Mutating a minibinder against a DUF2867 protein

The target is a DUF2867 domain-containing protein from Amycolatopsis.

Target sequence: MELTGADVDNIPRRNVRVPVREFARVWYVAEQGLDADPRSWALFGVAQTCRWLACATVRPTGQRPYLAGAPVTGRFGLAHEETIEAEAIAADVLLFRRPVPLWLQDRPGWALSVHRTFSWAWHKSGILPVEIPAGTPGG

Starting binder sequence: MSKKSDKELSDDEYQELFQNFYEIYRFTAALKIDENGDLTITDKDIDDLIESYKEYRASMGLPPLNKKAVKWLRKQVKVQVEDYKKR

Computed backbone of the complex, before any changes:
Amino acid sequence: MELTGADVDNIPRRNVRVPVREFARVWYVAEQGLDADPRSWALFGVAQTCRWLACATVRPTGQRPYLAGAPVTGRFGLAHEETIEAEAIAADVLLFRRPVPLWLQDRPGWALSVHRTFSWAWHKSGILPVEIPAGTPGG
Amino acid sequence: MSKKSDKELSDDEYQELFQNFYEIYRFTAALKIDENGDLTITDKDIDDLIESYKEYRASMGLPPLNKKAVKWLRKQVKVQVEDYKKR
């Protein structure tokens, strides 16, 4: 989806433990990448997780807007500390689940991307979930 | 209180169902676009998508979809297919 200034301004600061400006940059890159490659489950995993952390309204082309849901459990409601922690744990459990469920095999890179986004934005790991191109707009 | 198989979902429950299902549909539909840009999704593809979603829900420990919810999801896929054809 196309990010707006309002989407960025509305990011709840309590929901991310990295600088909000850096979170918004990662989110922007993920959304632009997903618009350019709508088949990427990996980019979708990053964008989906960012949308929920940001408490975003998702605006699909030609469709009714809806509030972002939790990426793993599908929990309806605004993200906050307790639910973010639970969802990050759910992503970990899913990533290491054996045997890998058939539905998950059909989503290459999605679970890893969700995990990486939580690890970076919430647990402050050192690894960005997407590559940031040199000269990224607006920063 | 036990859930009846034909119980109508609330508007909020349908909204939650749509949120989770629509993102999965979008990726499936993209795989079914042919060289002319036409969407070639079949009734079998729709059935397979819904079965995959049921498996996801079971993996998350969520309640099984009732018959009305499955029928509603099938209708939403057909609406999305028609909207694509009008693009």
């Amino acid at each position: 989806m196309e990010l707006t200034g309002a989407d960025v301004d509305n990011i709840p600061r309590r929901n991310v433990r990295v600088p909000v400006r850096e979170f918004a940059r990662v989110w922007y890159v993920a959304e632009q990448g997903l618009d350019a490659d709508p088949r990427s489950w990996a980019l979708f995993g990053v964008a989906q997780t960012c949308r929920w952390l940001a408490c975003a309204t998702v605006r699909p082309t030609g469709q009714r807007p809806y509030l972002a849901g939790a990426p793993v459990t599908g929990r309806f409601g605004l993200a906050h500390e307790e639910t973010i922690e639970a969802e990050a744990i759910a992503a970990d459990v899913l990533l290491f689940r054996r045997p890998v469920p058939l539905w998950l095999q059909d989503r290459p890179g999605w679970a890893l991307s969700v995990h990486r986004t939580f690890s970076w934005a919430w647990h402050k790991s050192g690894i960005l979930p997407v590559e940031i191109p040199a000269g990224t707009p607006g920063g | 209180m036990s859930k009846k198989s034909d119980k109508e979902l609330s508007d909020d429950e349908y909204q939650e169902l749509f949120q989770n299902f629509y993102e999965i549909y979008r990726f499936t539909a993209a795989l079914k676009i042919d060289e002319n840009g036409d969407l070639t999704i079949t009734d079998k593809d729709i059935d397979d998508l819904i079965e995959s979603y049921k498996e996801y829900r079971a993996s998350m420990g969520l309640p099984p979809l009732n018959k009305k919810a499955v029928k509603w999801l099938r209708k939403q896929v057909k609406v999305q297919v028609e909207d694509y054809k009008k693009r």

Every structure and outcome described here is computed rather than measured.

The first design changes the binder's first helix: E to P at position 23, I to P at 24 and L to Q at 31. E23 hydrogen-bonds to target Y66, I24 grazes target W41 and R107, and L31 grazes target R39. The predicted effect on binding is strongly unfavorable. No reliable complex emerges, perhaps because consecutive prolines, lacking backbone amide hydrogens, disrupt the helix. The starting sequence remains the working design, the base for further mutations until another outperforms it.

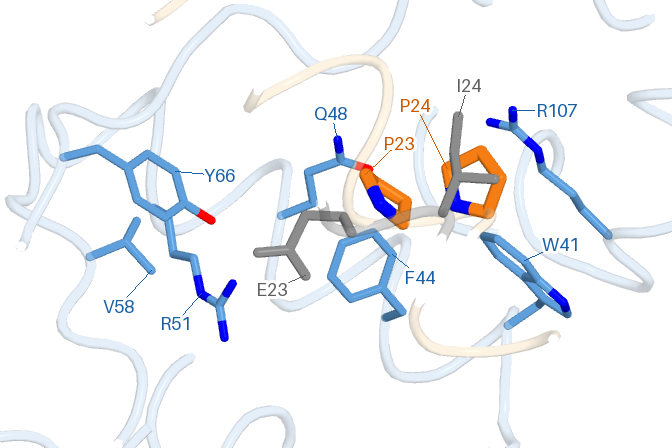
E to P at 23 and I to P at 24 near target W41, Y66 and R107, with old side chains gray, new ones orange and target residues blue. The close-ups each come from a single predicted structure, whose polar contacts are dashed; only those that persist from model to model count as bonds in the text.

The second design makes E to I at position 23, L to W at 31 and M to L at 60. The original residues meet target Y66, R39 (lightly), and V72 and W103, respectively. Predicted binding deteriorates sharply. The binder cannot be placed with confidence, though isoleucine's inability to hydrogen-bond to target Y66 may contribute.

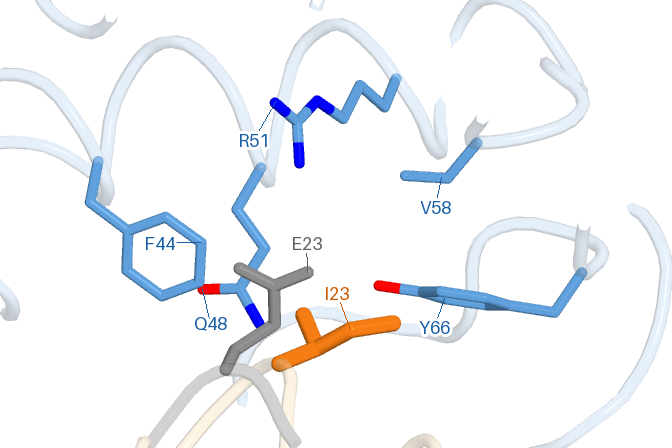
E to I at 23, overlaid on the earlier pose near target F44 and Y66.

Next come I to L at position 24, F to Y at 27, A to Q at 30 and Y to F at 56. I24 and A30 make only glancing contacts, F27 lies against target R39, S40, W41 and F44, and Y56 rests on target W103 while bonding to the target's V72 backbone. These mutations produce much weaker predicted binding. No dependable placement remains to distinguish the lost hydroxyl at 56 from added bulk at 27 and 30 as causes.

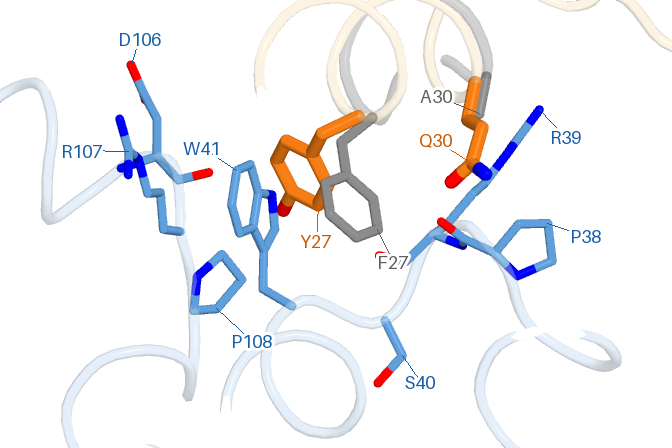
F to Y at 27 and A to Q at 30, overlaid on the earlier pose near target P38, R39 and W41.

The fourth design combines Q to N at position 19, F to P at 27, L to Q at 31 and S to D at 59. Q19 touches target Y66 and F76, F27 covers the patch around target W41, L31 grazes target R39, and S59 hydrogen-bonds to target W103 and, through its backbone, R97. In the modelled complex, this variant binds far more favorably, and it becomes the working design. N19 keeps target Y66, P27 sits on target W41 and F44, Q31 bonds to the target's R39 backbone, and D59 forms a salt bridge with target R97. The new polar pairings plausibly secure both helices, although no mutation is tested alone.

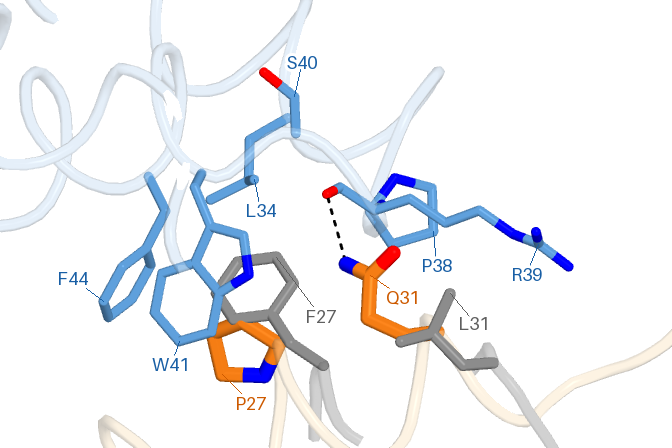
F to P at 27 and L to Q at 31 near target R39, W41 and F44.

The fifth design makes E to H at position 16, E to V at 23 and Q to Y at 80. E16 touches target F76, E23 lies on target F44 and bonds to target Y66, and Q80 brushes target Q63. The variant is expected to bind much more weakly than the working design. The binder shifts: H16 bonds to the target's G74 backbone, V23 keeps only target F44, and Y80 finds no steady partner. Lost hydrogen bonds at binder positions 23 and 31 may be responsible.

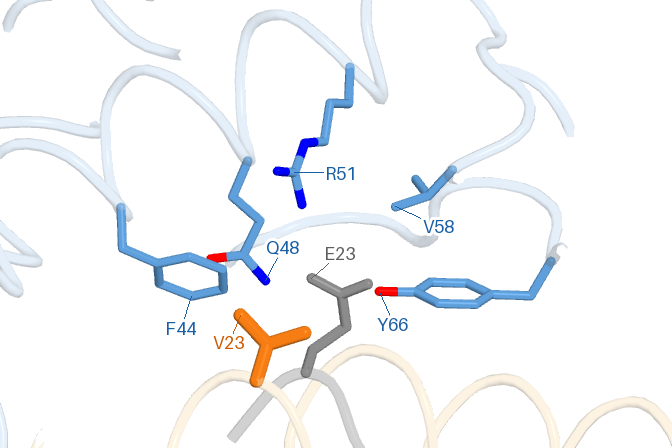
E to V at 23 near target F44 and Y66.

The sixth design has N to L at position 19, Y to Q at 22 and L to A at 62. N19 touches target Y66, Y22 spans target P60, Q63 and Y66, and L62 grazes target T73. Its computed affinity comes out behind. L19 adds target F76, but Q22 keeps only target Y66 and A62 loses contact. An aromatic ring at 22 probably covers the target's P60 loop better than glutamine does.

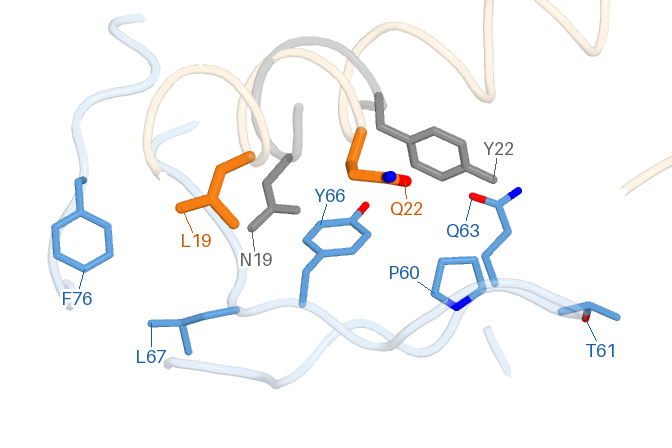
Y to Q at 22 and N to L at 19 near target P60, Q63, Y66 and F76.

The seventh design makes N to R at position 19, Y to W at 22, E to Y at 23 and A to L at 30. The first three all contact target Y66, while A30 sits against target P38 and R39. The computed effect is strongly unfavorable. No trustworthy arrangement appears, and four larger side chains may simply crowd this face.

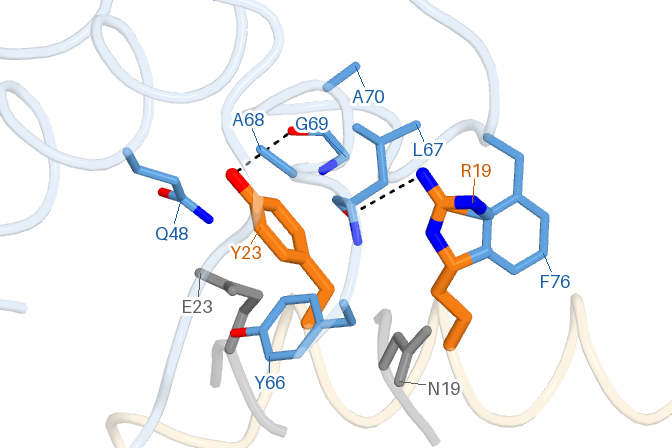
E to Y at 23 and N to R at 19 near target Q48, Y66 and F76.

Next are Y to F at position 22, I to K at 24 and D to P at 59. Y22 covers the target's P60 loop, I24 leans on target R107, and D59 pairs with target R97. Modelled binding deteriorates greatly, leaving the binder's position uncertain. Lysine could repel target R107, while proline removes the charge at 59 and may distort the second helix.

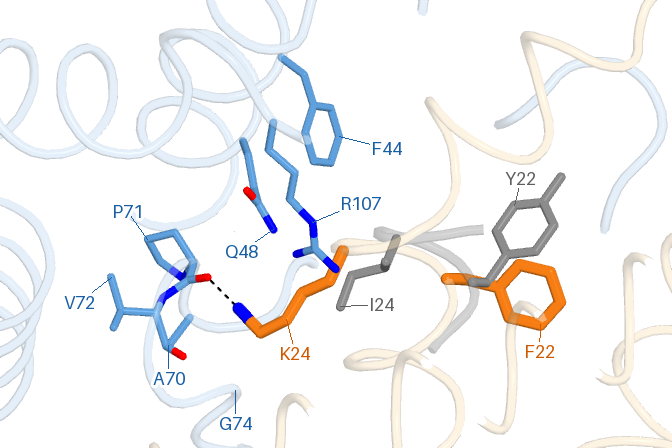
I to K at 24 and Y to F at 22, shown with target F44, V72 and R107.

The ninth design makes E to Q at position 16, I to Y at 24 and Y to W at 56. E16 touches target F76, I24 touches target R107, and Y56 bonds to the target backbone at V72 and G74. The result is weaker predicted binding. Q16 and Y24 keep their partners, W56 loses the bond to target G74, and binder F18 and Y22 lose target Q63 and P60, respectively. That distant loosening may matter more than the local change.

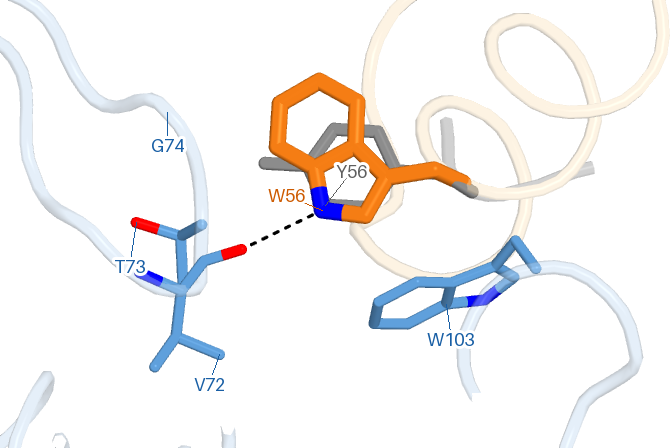
Y to W at 56 near target V72, T73, G74 and W103.

The tenth design combines E to A at position 16, I to T at 24, P to F at 27 and D to V at 59. The old residues meet target F76, R107, W41 with F44, and R97 with W103, respectively. In the model it binds far less favorably and has no well-defined placement. Valine's inability to form the salt bridge is one plausible cause.

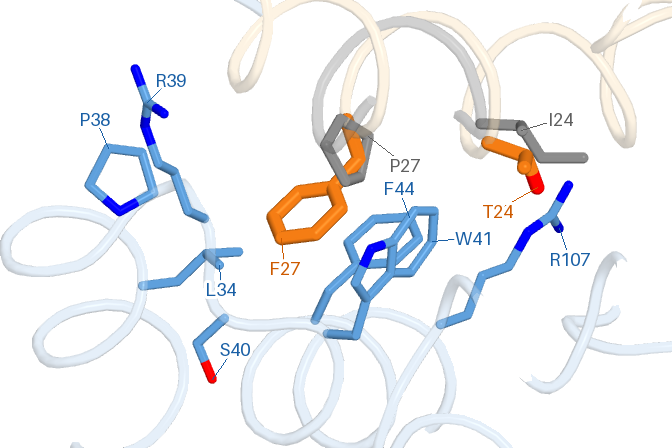
P to F at 27 and I to T at 24 near target W41, F44 and R107.

Another design makes E to Q at position 16, R to V at 26 and D to A at 59. E16 touches target F76, R26 brushes target P60, and D59 bonds to target R97 and W103. Much weaker binding is expected. Q16 keeps its contact, V26 has none that persists, and A59 still touches target W103 but loses both polar links, the likeliest cost.

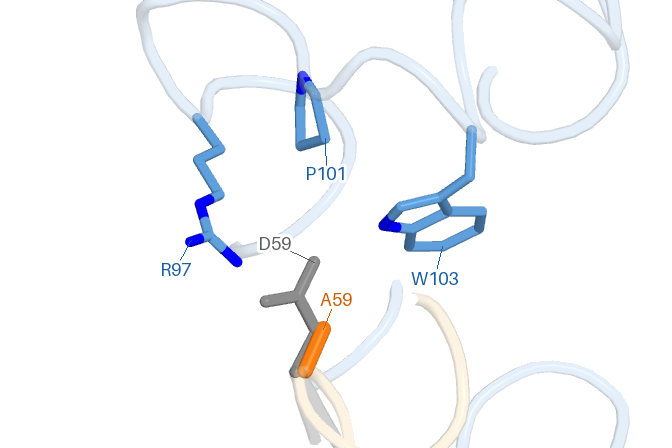
D to A at 59 near target R97, P101 and W103.

The twelfth design has E to Q at position 16, Q to F at 31, S to M at 52 and D to S at 59. E16 touches target F76, Q31 bonds to the target's R39 backbone, S52 grazes target W103 and R107, and D59 pairs with target R97. Predicted affinity falls far behind. M52 gains packing against target L102 and W103, but the binder shifts and its P27 leaves target W41 and F44. F31 bonds to target R39 only through its own backbone, and S59 keeps the bond to target W103 without the salt bridge. Extra hydrophobic contact apparently cannot offset these losses.

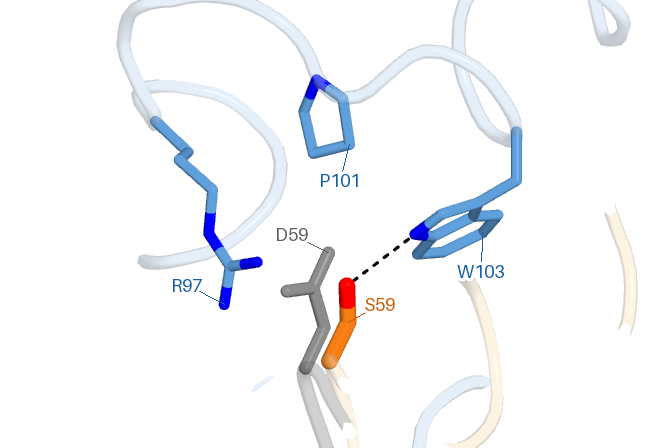
D to S at 59 near target R97, P101 and W103.

Next come E to I at position 16, E to K at 23 and A to Y at 30, which contact target F76, F44 with Y66, and P38 with R39, respectively. The predicted effect is strongly unfavorable. No reliable complex forms, so charge reversal at 23 and crowding at 30 remain conjectures.

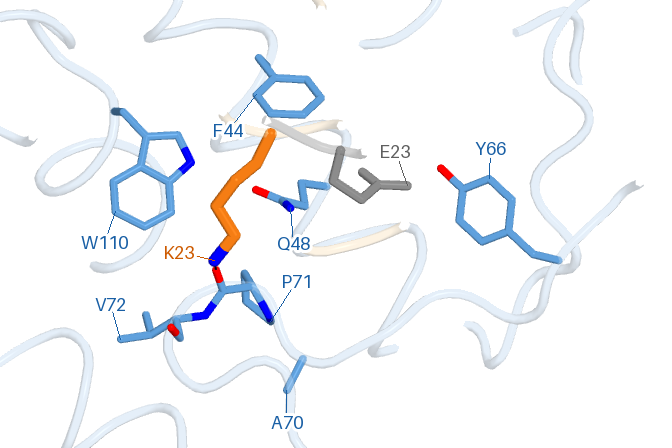
E to K at 23 near target F44, Q48 and Y66.

The fourteenth design makes E to Q at position 16, T to H at 28 and N to S at 66. E16 touches target F76, T28 only grazes target W41, and N66 lies in a binder loop without steady contact. Predicted binding improves, and all three mutations enter the working design. Q16 keeps its partner, S66 stays free, and H28 settles against target W41. Contact between histidine and the indole ring is a plausible, though unisolated, source of the gain.

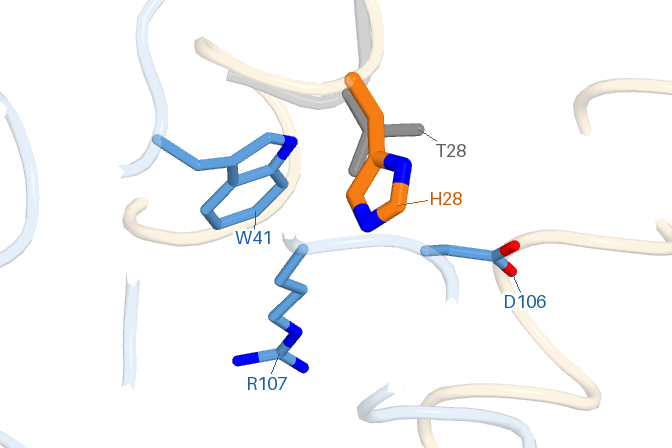
T to H at 28 near target W41, D106 and R107.

The fifteenth design has Q to D at position 15, R to Q at 26 and L to Y at 62. Q15 brushes target R64, R26 brushes target P60, and the loop residue L62 now has no lasting contact. The mutations produce tighter predicted binding and are carried forward. D15 and Q26 remain peripheral, whereas Y62 lies against target T73 and bonds to its backbone. Tyrosine probably helps by offering both reach and a hydroxyl.

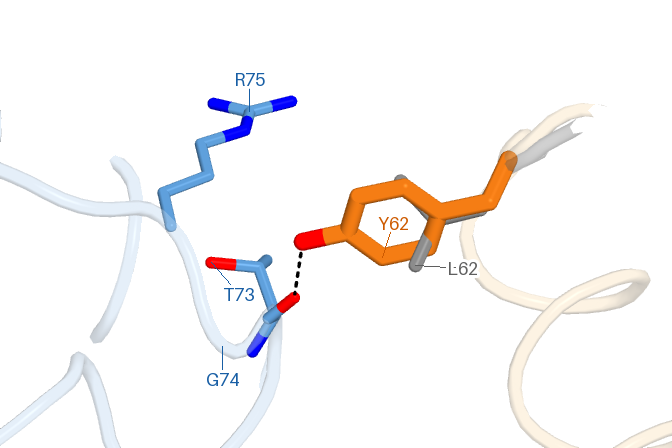
L to Y at 62 near target T73, G74 and R75.

The sixteenth design makes N to S at position 20, I to P at 24 and Y to W at 56. N20 grazes target G74, I24 leans on target R107, and Y56 bonds to the target backbone at V72, T73 and G74. The modelled variant binds less favorably. S20 loses contact, P24 trades target R107 for W41 and F44, and W56 keeps only the bond to target V72. Either the proline or the lost bonds could contribute.

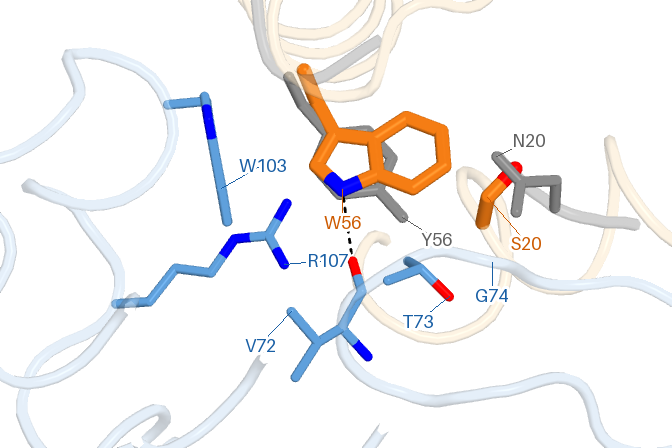
Y to W at 56 and N to S at 20 near target V72, G74 and W103.

The next design repeats N to S at position 20 and Y to W at 56, both beside target G74, with N to K at 36, a loop position without steady contact. Binding is expected to be on par with the working design, which is retained. S20 and K36 have no steady partners, and W56 again rests on target T73, G74 and W103, perhaps compensating for its fewer hydrogen bonds. This points to P24 as the previous design's likely liability.

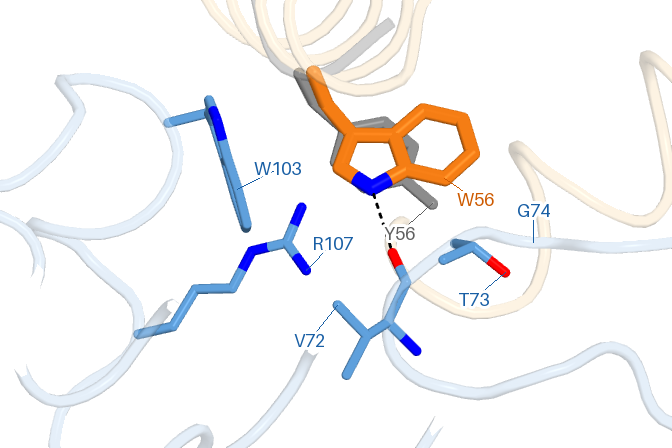
Y to W at 56 near target V72, T73, G74 and W103.

The eighteenth design makes N to Q at position 19, I to L at 24 and Y to L at 62, which contact target Y66, R107 and T73, respectively. Computed affinity comes out behind. Q19 adds target F76 and a bond to the target's L67 backbone, and L24 keeps its partner. However, L62 merely grazes target T73 and binder Q31 loses its hydrogen bond, losses that seem to outweigh the gains.

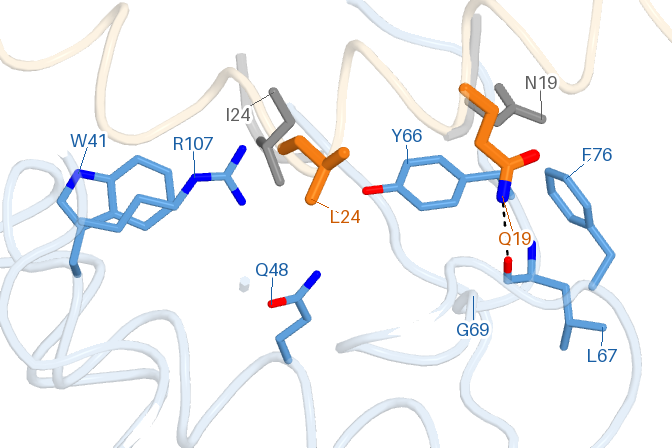
N to Q at 19 and I to L at 24 near target Y66, L67, F76 and R107.

The nineteenth design has F to T at position 18, Y to W at 22 and Q to E at 31. F18 touches target Q63, Y22 covers target P60 and Q63, and Q31 bonds to the target's R39 backbone. The predicted effect is unfavorable. T18 loses contact, while W22 and E31 only skim the target. Poorer aromatic packing may contribute, as may glutamate's inability to donate a hydrogen bond.

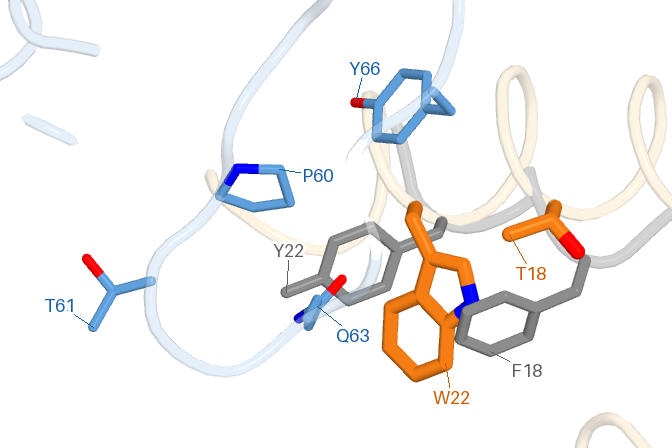
Y to W at 22 and F to T at 18 near target P60, Q63 and Y66.

The best design overall is the fifteenth, which also inherits the mutations of the fourth and fourteenth. Its interface is confidently modelled, and its predicted binding is far better than that of the start.

Final binder sequence: MSKKSDKELSDDEYDQLFNNFYEIYQPHAAQKIDENGDLTITDKDIDDLIESYKEYRADMGYPPLSKKAVKWLRKQVKVQVEDYKKR

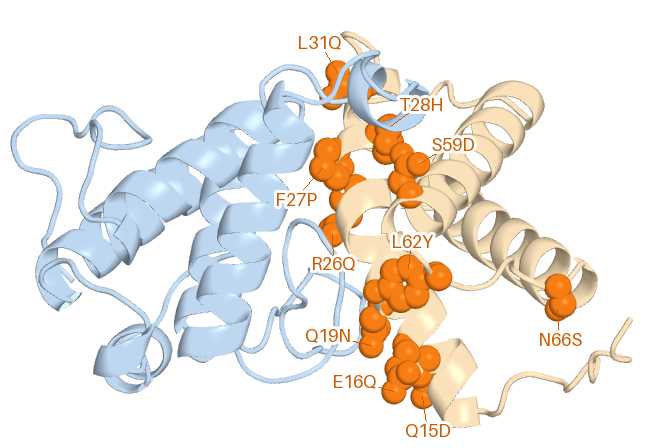
The whole final complex, with the target pale blue, the binder pale orange and side chains that differ from the start as orange spheres.

The predictions favor a binder that combines packing on this target's aromatic residues with hydrogen bonds to its loop backbones. On the binder's second helix and following loop, they favor aspartate at 59 for target R97 and W103, methionine at 60 against target V72, T73 and W103, and tyrosines at 56 and 62 along the target's T73 loop, with tryptophan apparently tolerated at 56. On the first helix, they favor F18 and Y22 beside target Q63, N19 and E23 at target Y66, and I24 against target R107. Compact P27 and the H28 ring suit target W41, while small A30 and the Q31 amide suit target R39.

The predictions disfavor replacing either acid at binder positions 23 and 59, since every such design fares far worse. They also argue against proline or lysine at 24, bulk at 30, and giving up Y22, Q31 or Y62. Because the mutations always come in groups, each single-position preference remains an inference.